Client: The target is a cytidylate kinase-like family protein from an Acidobacteriota bacterium.

Target sequence: MKARTTVTIARRMGSGGSYVGQGIARRLGLKYIDREVLHLCAESLGVDASALEQNRERVSSFWEKLFGGLTFGPPETTYAPPPLRNYTDKELFERQVEILRQIAAHEDCVIVGYGGAYVLPRHPRMVNFYFHAPLEFRVRRIMELYKINDRERARQLIASSDEMRQRYFKQMIGRDWACADNYHLCVDTSMLPLPELIDRLVHFIGRRLGAKQES

Starting minibinder: MTFKEFKEKIKPILRKVRKKYKGDKRLESLIESFLSEKNDKKALIYFVKFMYLLIGKDDELADEVESIFDN

Co-folded model of the target and the binder:
Amino acid sequence: MKARTTVTIARRMGSGGSYVGQGIARRLGLKYIDREVLHLCAESLGVDASALEQNRERVSSFWEKLFGGLTFGPPETTYAPPPLRNYTDKELFERQVEILRQIAAHEDCVIVGYGGAYVLPRHPRMVNFYFHAPLEFRVRRIMELYKINDRERARQLIASSDEMRQRYFKQMIGRDWACADNYHLCVDTSMLPLPELIDRLVHFIGRRLGAKQES
Amino acid sequence: MTFKEFKEKIKPILRKVRKKYKGDKRLESLIESFLSEKNDKKALIYFVKFMYLLIGKDDELADEVESIFDN
């Protein structure tokens, strides 16, 4: 069985993490997992445990094709990822994790959000990133992406999203979301134009993994 | 492909499902909701639910739907 590559990305809202994640996926031929899509689908599904067991490989194949075959426009252009709710959403979290584990076991993928580094089995071909940027950079980006003219409204969206992610991570994982020790590389995404940053991160991943970068 | 392109390509297959499973109110409701929903991400929810019902029930039609992504 081929060893699978898994890239995980945690990110502050407005840092460009989804844009960078999609760029990495395209350049390395990895499947990009859209967490908003996964969350919405998991929220809507009533999943019979016996049906999952009987159709596990087939359902995994469906998810792989779906994420490989559809696009929904640029990342972060429509909505911030939905905030995660408290304890009442634990079943929803487990559904998402189960789908992610099935995909990651069979595909090389990029996963953005929701503690991906800690909800998947750790393995040598996993590379875990945390993306941040100065608040003003992120505010400006969110205002442009969401067509928001009110700077304070954009700031409030960022604060709410980051607070919910940090609270979720602490509750479900038990760690400080922003702690550098959680990740292999933490990057200030404002330091380079995002396309150039993608080039650098693709190189970093290739050096870390070796075999995946042979052309 | 875009989601809008996908919605057009799946219609012939959805017609096959409606004909073969006439009277299945769950499948018919999901197909109608999928086709009528204007928000692409919300429409995707109905499609995923539809595929979860179709997988195991009619794997040949499920495979046909998935083949849209192969091209």

Consultant: All structures and shifts in binding here are computed, not measured.

Client: What does changing binder Tyr52 to Phe do?

Consultant: The candidate ranks about the same, so Tyr stays. On helix 3, both rings lie against target Leu45, Phe62 and Trp63. Phe loses the hydrogen bond to Trp63 but reaches target Ser44 and Leu52, which may compensate.

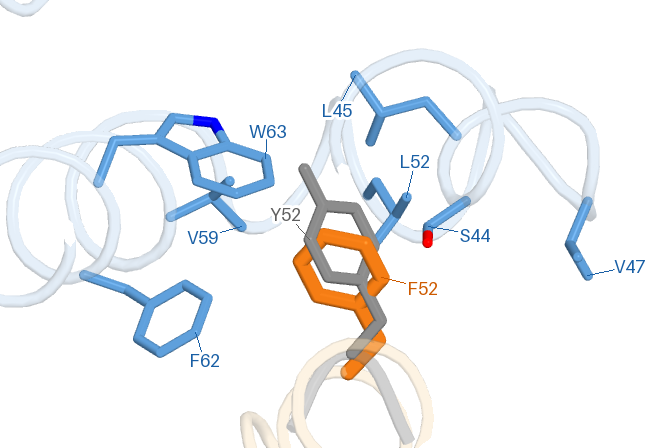
Binder Tyr52 to Phe, old side chain gray and new orange, with target residues including Leu45, Phe62 and Trp63 in blue. Throughout, dashed lines are the polar contacts of just the one model drawn; the text counts only contacts that most of the models share.

Client: And Lys41 to His, Ile45 to Ala, Met51 to Lys and Tyr52 to Lys?

Consultant: That is a poorer predicted binder, with no reliable placement. Binder Lys41 gives up salt bridges to target Asp34 and Glu36, and Ala45 offers target Leu40 less surface. The new lysines replace residues touching target Phe62, where burying charge is probably costly.

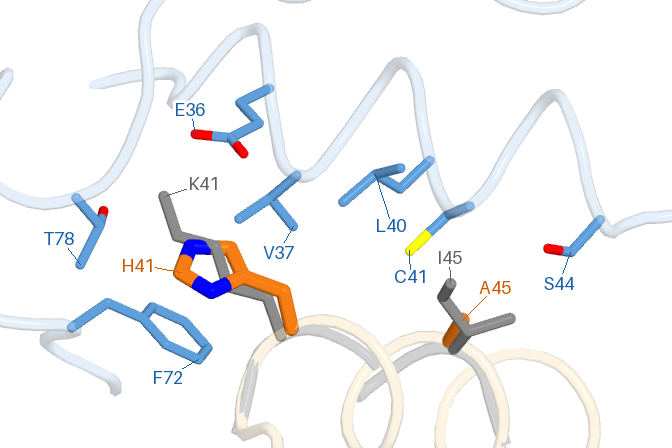
Binder Lys41 to His and Ile45 to Ala, overlaid on the earlier pose near target Glu36, Leu40 and Phe72.

Client: How about Lys41 to Tyr with Ala62 to Glu?

Consultant: It ranks better and becomes the working design. Binder Tyr41 trades the salt bridges for packing against target Val37, while still touching Phe72. On helix 4, Glu62 forms a salt bridge with target Arg58, which alanine hardly reaches. Either change could account for the gain.

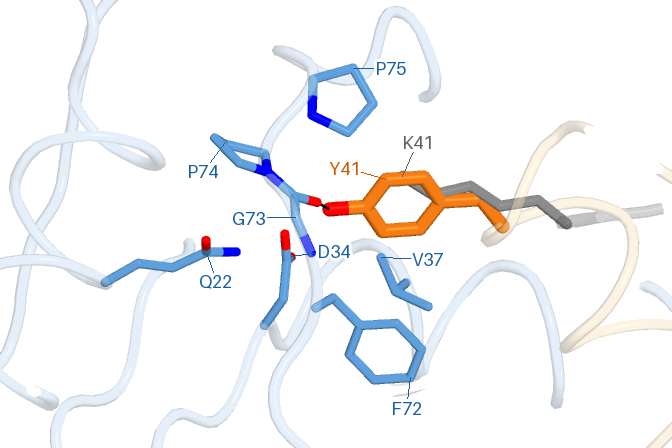
Binder Lys41 to Tyr beside target Asp34, Val37 and Phe72.

Client: What of Tyr41 to Asn, Leu44 to Glu, Ile55 to Lys and Gly56 to Asn?

Consultant: This ranks far worse, and its position on the target is uncertain. In the working design, Leu44 covers target Val37, Leu66 and Phe72, and binder Ile55 covers target Val59 and Phe62. Charged replacements likely suit neither greasy patch.

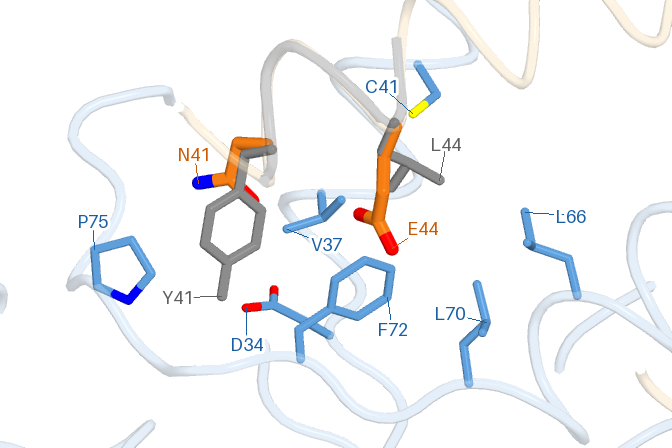
Binder Tyr41 to Asn and Leu44 to Glu, overlaid on the earlier pose near target Val37, Leu66 and Phe72.

Client: Phe6 to Tyr, Ile55 to Asn, Phe69 to Leu and Asp70 to Asn?

Consultant: The candidate ranks worse, without a dependable pose. Both original phenylalanines touch target Leu70, and binder Asp70 pairs with target Lys65. Removing that charge and making the nonpolar contacts smaller or more polar may all contribute.

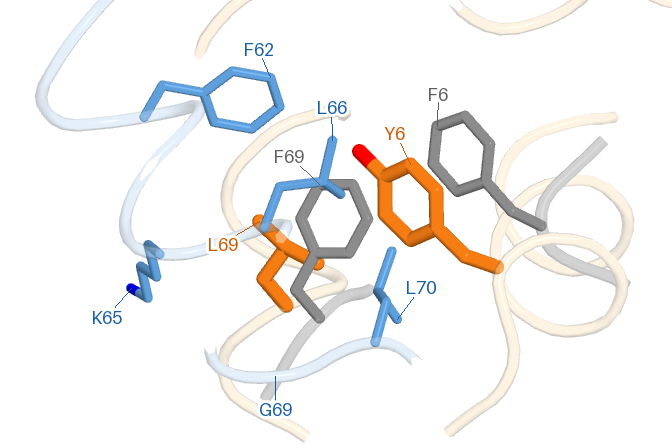
Binder Phe69 to Leu and Phe6 to Tyr near target Lys65, Leu66 and Leu70.

Client: What happens with Val48 to Phe and Glu66 to Tyr?

Consultant: They give a poorer predicted binder that cannot be placed with confidence. Binder Val48 sits among target Cys41, Leu45, Phe62 and Trp63, where a ring may be too bulky. The change at binder position 66, beside target Phe62, could also matter.

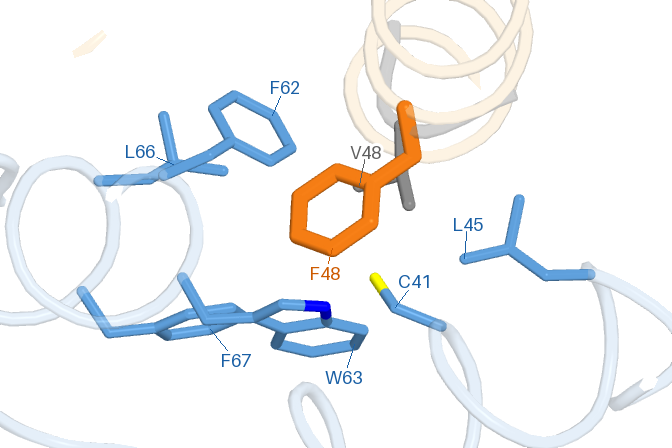
Binder Val48 to Phe among target Cys41, Leu45, Phe62 and Trp63.

Client: And Ile45 to His, Tyr52 to Leu, Asp59 to Glu and Glu66 to Phe?

Consultant: This is a better predicted binder, and all four carry forward. Binder His45 meets target Leu40 and hydrogen-bonds to Ser44, which isoleucine only grazes. Binder Leu52 loses the hydrogen bond to target Trp63 but adds Ser44 and Val59. Binder Phe66 spans target Arg58 and Phe62, while binder position 59 loses its salt bridge to that arginine. Broader packing plausibly outweighs the lost polar bonds.

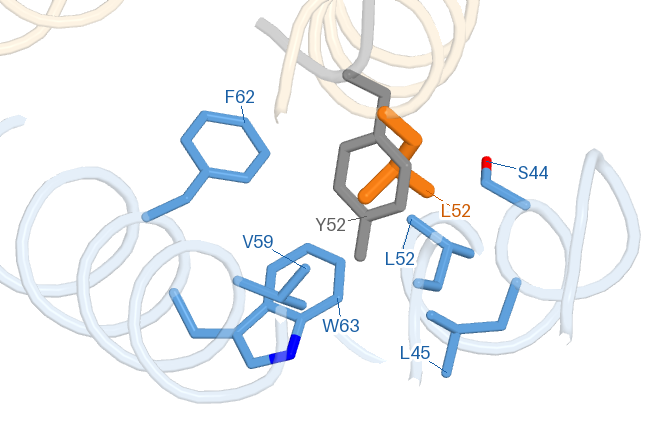
Binder Tyr52 to Leu among target Ser44, Leu45, Val59 and Trp63.

Client: What about Val48 to Ile alone?

Consultant: It ranks better and joins the working design. Isoleucine keeps target Cys41, Phe62 and Trp63 and also reaches Leu40 and Leu66. One extra carbon appears to fill spare room in this hydrophobic pocket.

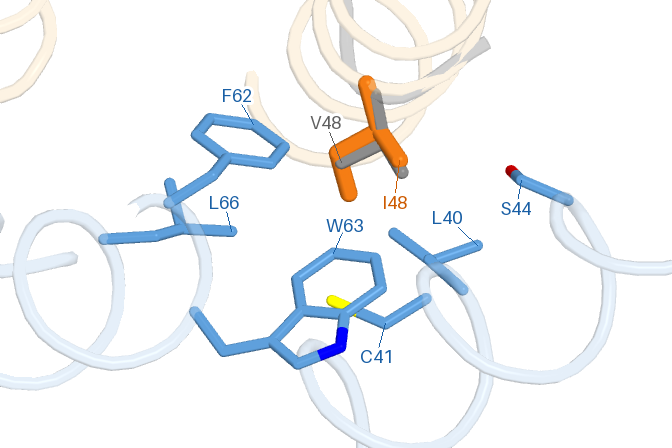
Binder Val48 to Ile among target Leu40, Phe62, Trp63 and Leu66.

Client: Asp40 to Asn?

Consultant: The ranking is essentially unchanged, and Asp stays. Either side chain rests against target Phe72 from helix 3, so the charge seems unimportant.

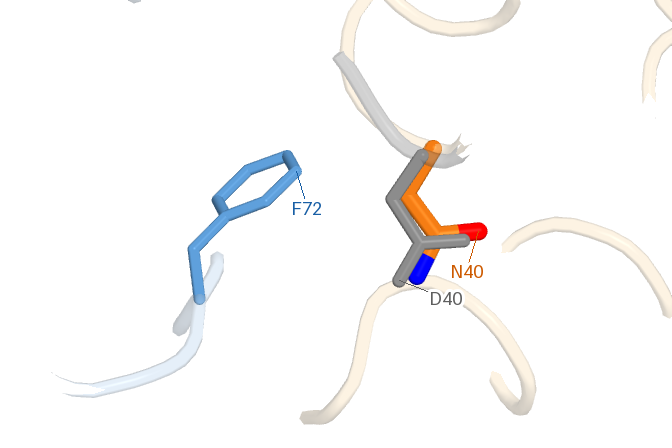
Binder Asp40 to Asn beside target Phe72.

Client: How do Phe6 to Leu, Tyr41 to Lys, Leu52 to Tyr and Ile55 to Lys fare?

Consultant: They rank far worse, with no trustworthy pose. The binder loses Tyr41, which by now hydrogen-bonds to target Asp34. Lysine again replaces the isoleucine over target Val59 and Phe62, a plausible cause that is never isolated.

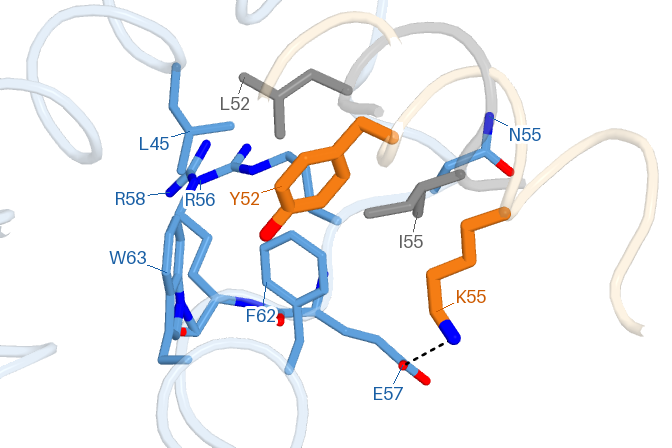
Binder Leu52 to Tyr and Ile55 to Lys near target Arg58, Phe62 and Trp63.

Client: Met1 to Ala with Leu52 to Gln?

Consultant: That makes a far poorer predicted binder, of uncertain placement. Binder Met1 hydrogen-bonds to target Gly69 and Thr71 through its backbone, as alanine also could. Suspicion therefore falls more on glutamine, a polar group where leucine meets target Leu45, Val59 and Trp63.

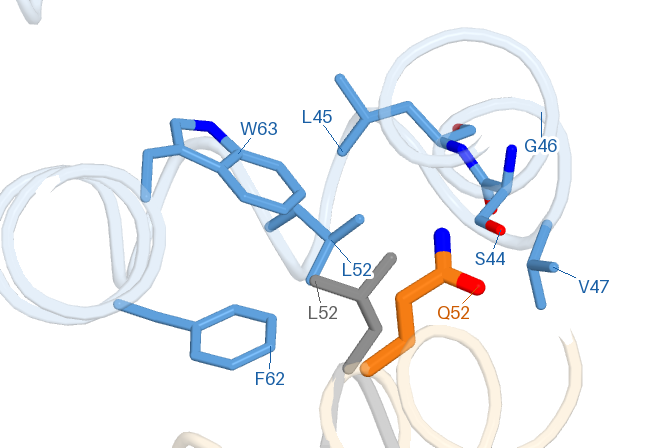
Binder Leu52 to Gln, overlaid on the earlier pose near target Leu45, Leu52 and Trp63.

Client: And Ile48 to Asn?

Consultant: It ranks far worse, and no convincing complex emerges. Asparagine is roughly similar in size, but its amide would probably shed water without finding good partners among target Leu40, Phe62, Trp63 and Leu66.

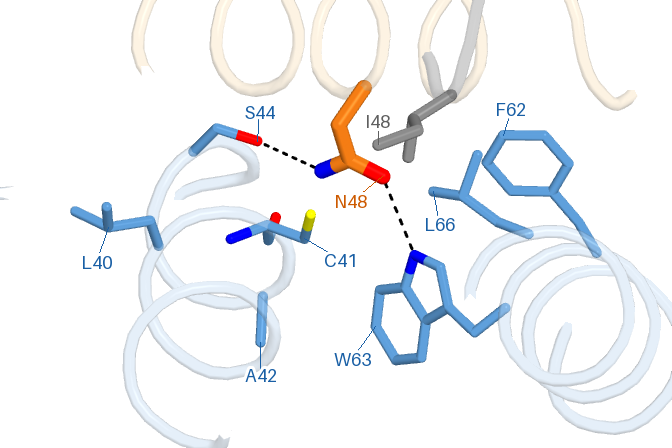
Binder Ile48 to Asn among target Leu40, Phe62, Trp63 and Leu66.

Client: What about Lys42 to Gln, Ile48 to Val, Leu52 to Phe and Gly56 to Ala?

Consultant: This candidate is a far poorer predicted binder. Val48 retains only target Phe62, and binder Phe52 loses target Ser44 and Leu45. Hydrogen bonds to target Asp34 and Ser44 also vanish. Binder positions 42 and 56 have little or no contact either way, so disturbed central packing is the likelier cause.

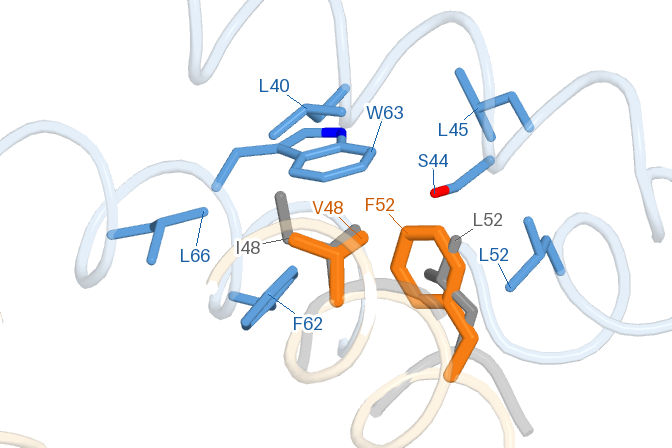
Binder Leu52 to Phe and Ile48 to Val near target Leu45, Phe62 and Trp63.

Client: Glu28 to Ile, Lys42 to Gln, Gly56 to Ala and Ser67 to Asp?

Consultant: Together they rank better, and the working design takes all four. Binder Ala56 only brushes target Ala51 and Asn55, and the others make no lasting contact. Elsewhere, binder Arg26 gains a hydrogen bond to the backbone of target Val47, but the changed residues' own contacts do not explain the result.

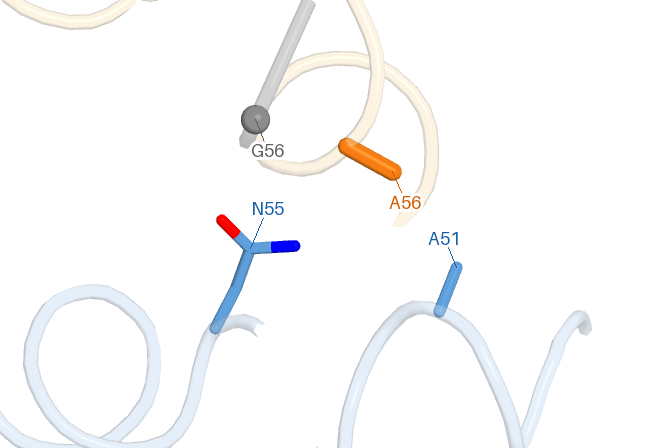
Binder Gly56 to Ala beside target Ala51 and Asn55.

Client: And Phe3 to Gln, Arg26 to His, Phe47 to Leu and Glu62 to Pro?

Consultant: That set ranks worse. Binder Gln3 hydrogen-bonds to target Asp34 but abandons Thr71 and Phe72. The other three lose their respective holds on target Val47, Phe62 and Arg58, and proline may also distort helix 4.

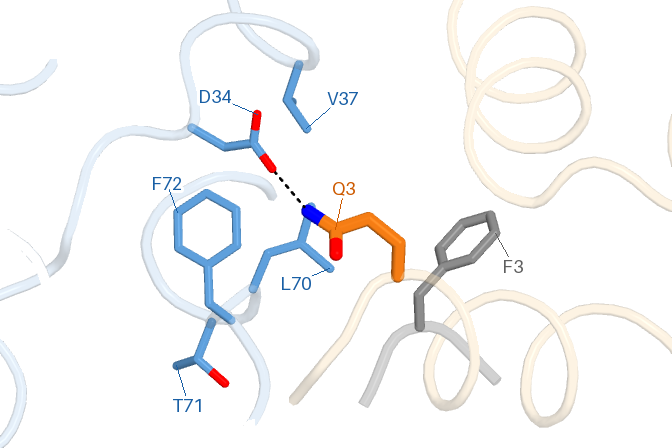
Binder Phe3 to Gln near target Asp34, Thr71 and Phe72.

Client: What does Phe47 to Trp do?

Consultant: It ranks about level, so Phe stays. The larger ring keeps target Phe62 and adds Leu70, but binder Tyr41 loses target Phe72 and binder Leu52 loses target Val47. These shifts may cancel.

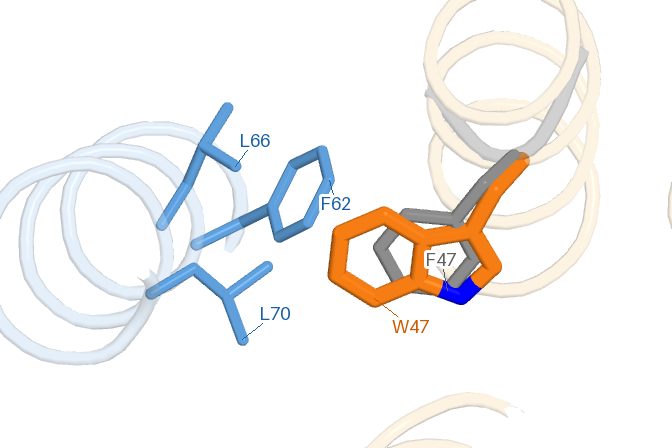
Binder Phe47 to Trp beside target Phe62, Leu66 and Leu70.

Client: Asp40 to Glu, Met51 to Asp, Phe66 to Asp and Phe69 to Leu?

Consultant: The result is a far poorer predicted binder with no settled pose. Binder Met51 and Phe66 both cover target Phe62, and carboxylates are probably poor neighbours for that ring. Leucine may also cover target Gly69 and Leu70 less fully.

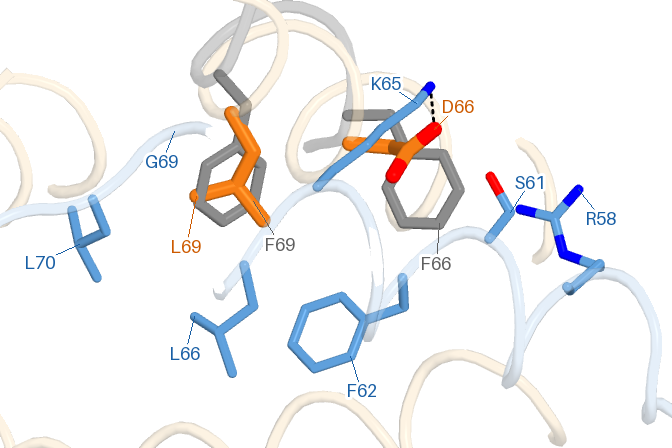
Binder Phe69 to Leu and Phe66 to Asp near target Phe62, Lys65 and Leu70.

Client: Which design is best overall?

Consultant: The working design, which ranks far better than the start. It carries Glu28 to Ile, Lys41 to Tyr, Lys42 to Gln, Ile45 to His, Val48 to Ile, Tyr52 to Leu, Gly56 to Ala, Asp59 to Glu, Ala62 to Glu, Glu66 to Phe and Ser67 to Asp.

Its sequence: MTFKEFKEKIKPILRKVRKKYKGDKRLISLIESFLSEKNDYQALHYFIKFMLLLIAKDEELEDEVFDIFDN

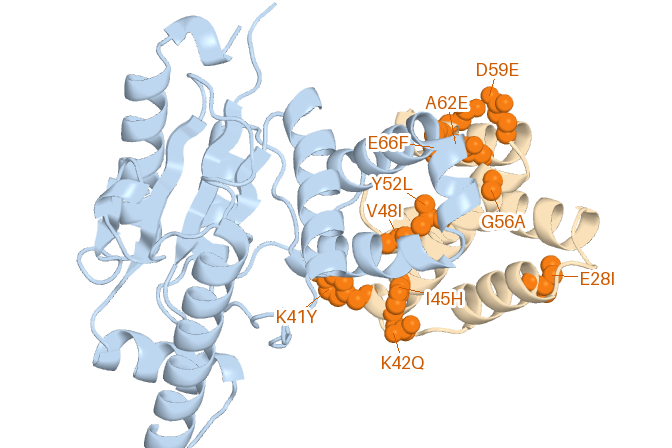
The final complex, target pale blue and binder pale orange, with side chains that differ from the start as orange spheres.

Client: So what does this target want from a binder?

Consultant: The predictions favor a nonpolar face on helix 3, laid across target Leu40, Leu45, Val59, Phe62 and Trp63. The clearest preference is Ile at binder position 48, where single changes show Val ranking worse and Asn far worse. Binder Leu44, Phe47, Met51, Leu52 and Ile55 complete that face, flanked by Tyr41, His45 and Phe66, though their support comes mostly from contacts and grouped changes.

At the edges, the modelled binder sets Phe3, Phe6 and Phe69 against the target's Leu70 to Phe72 loop, which it also holds by backbone hydrogen bonds. Acidic binder residues 59, 62 and 63 pair with target Arg58, and binder Asp70 with target Lys65.

The predictions disfavor candidates that put charged or amide side chains in the central face, strip the aromatic edge contacts or, less certainly, place a ring at binder position 48. Charge appears to belong on the rim, beside an opposite charge on the target.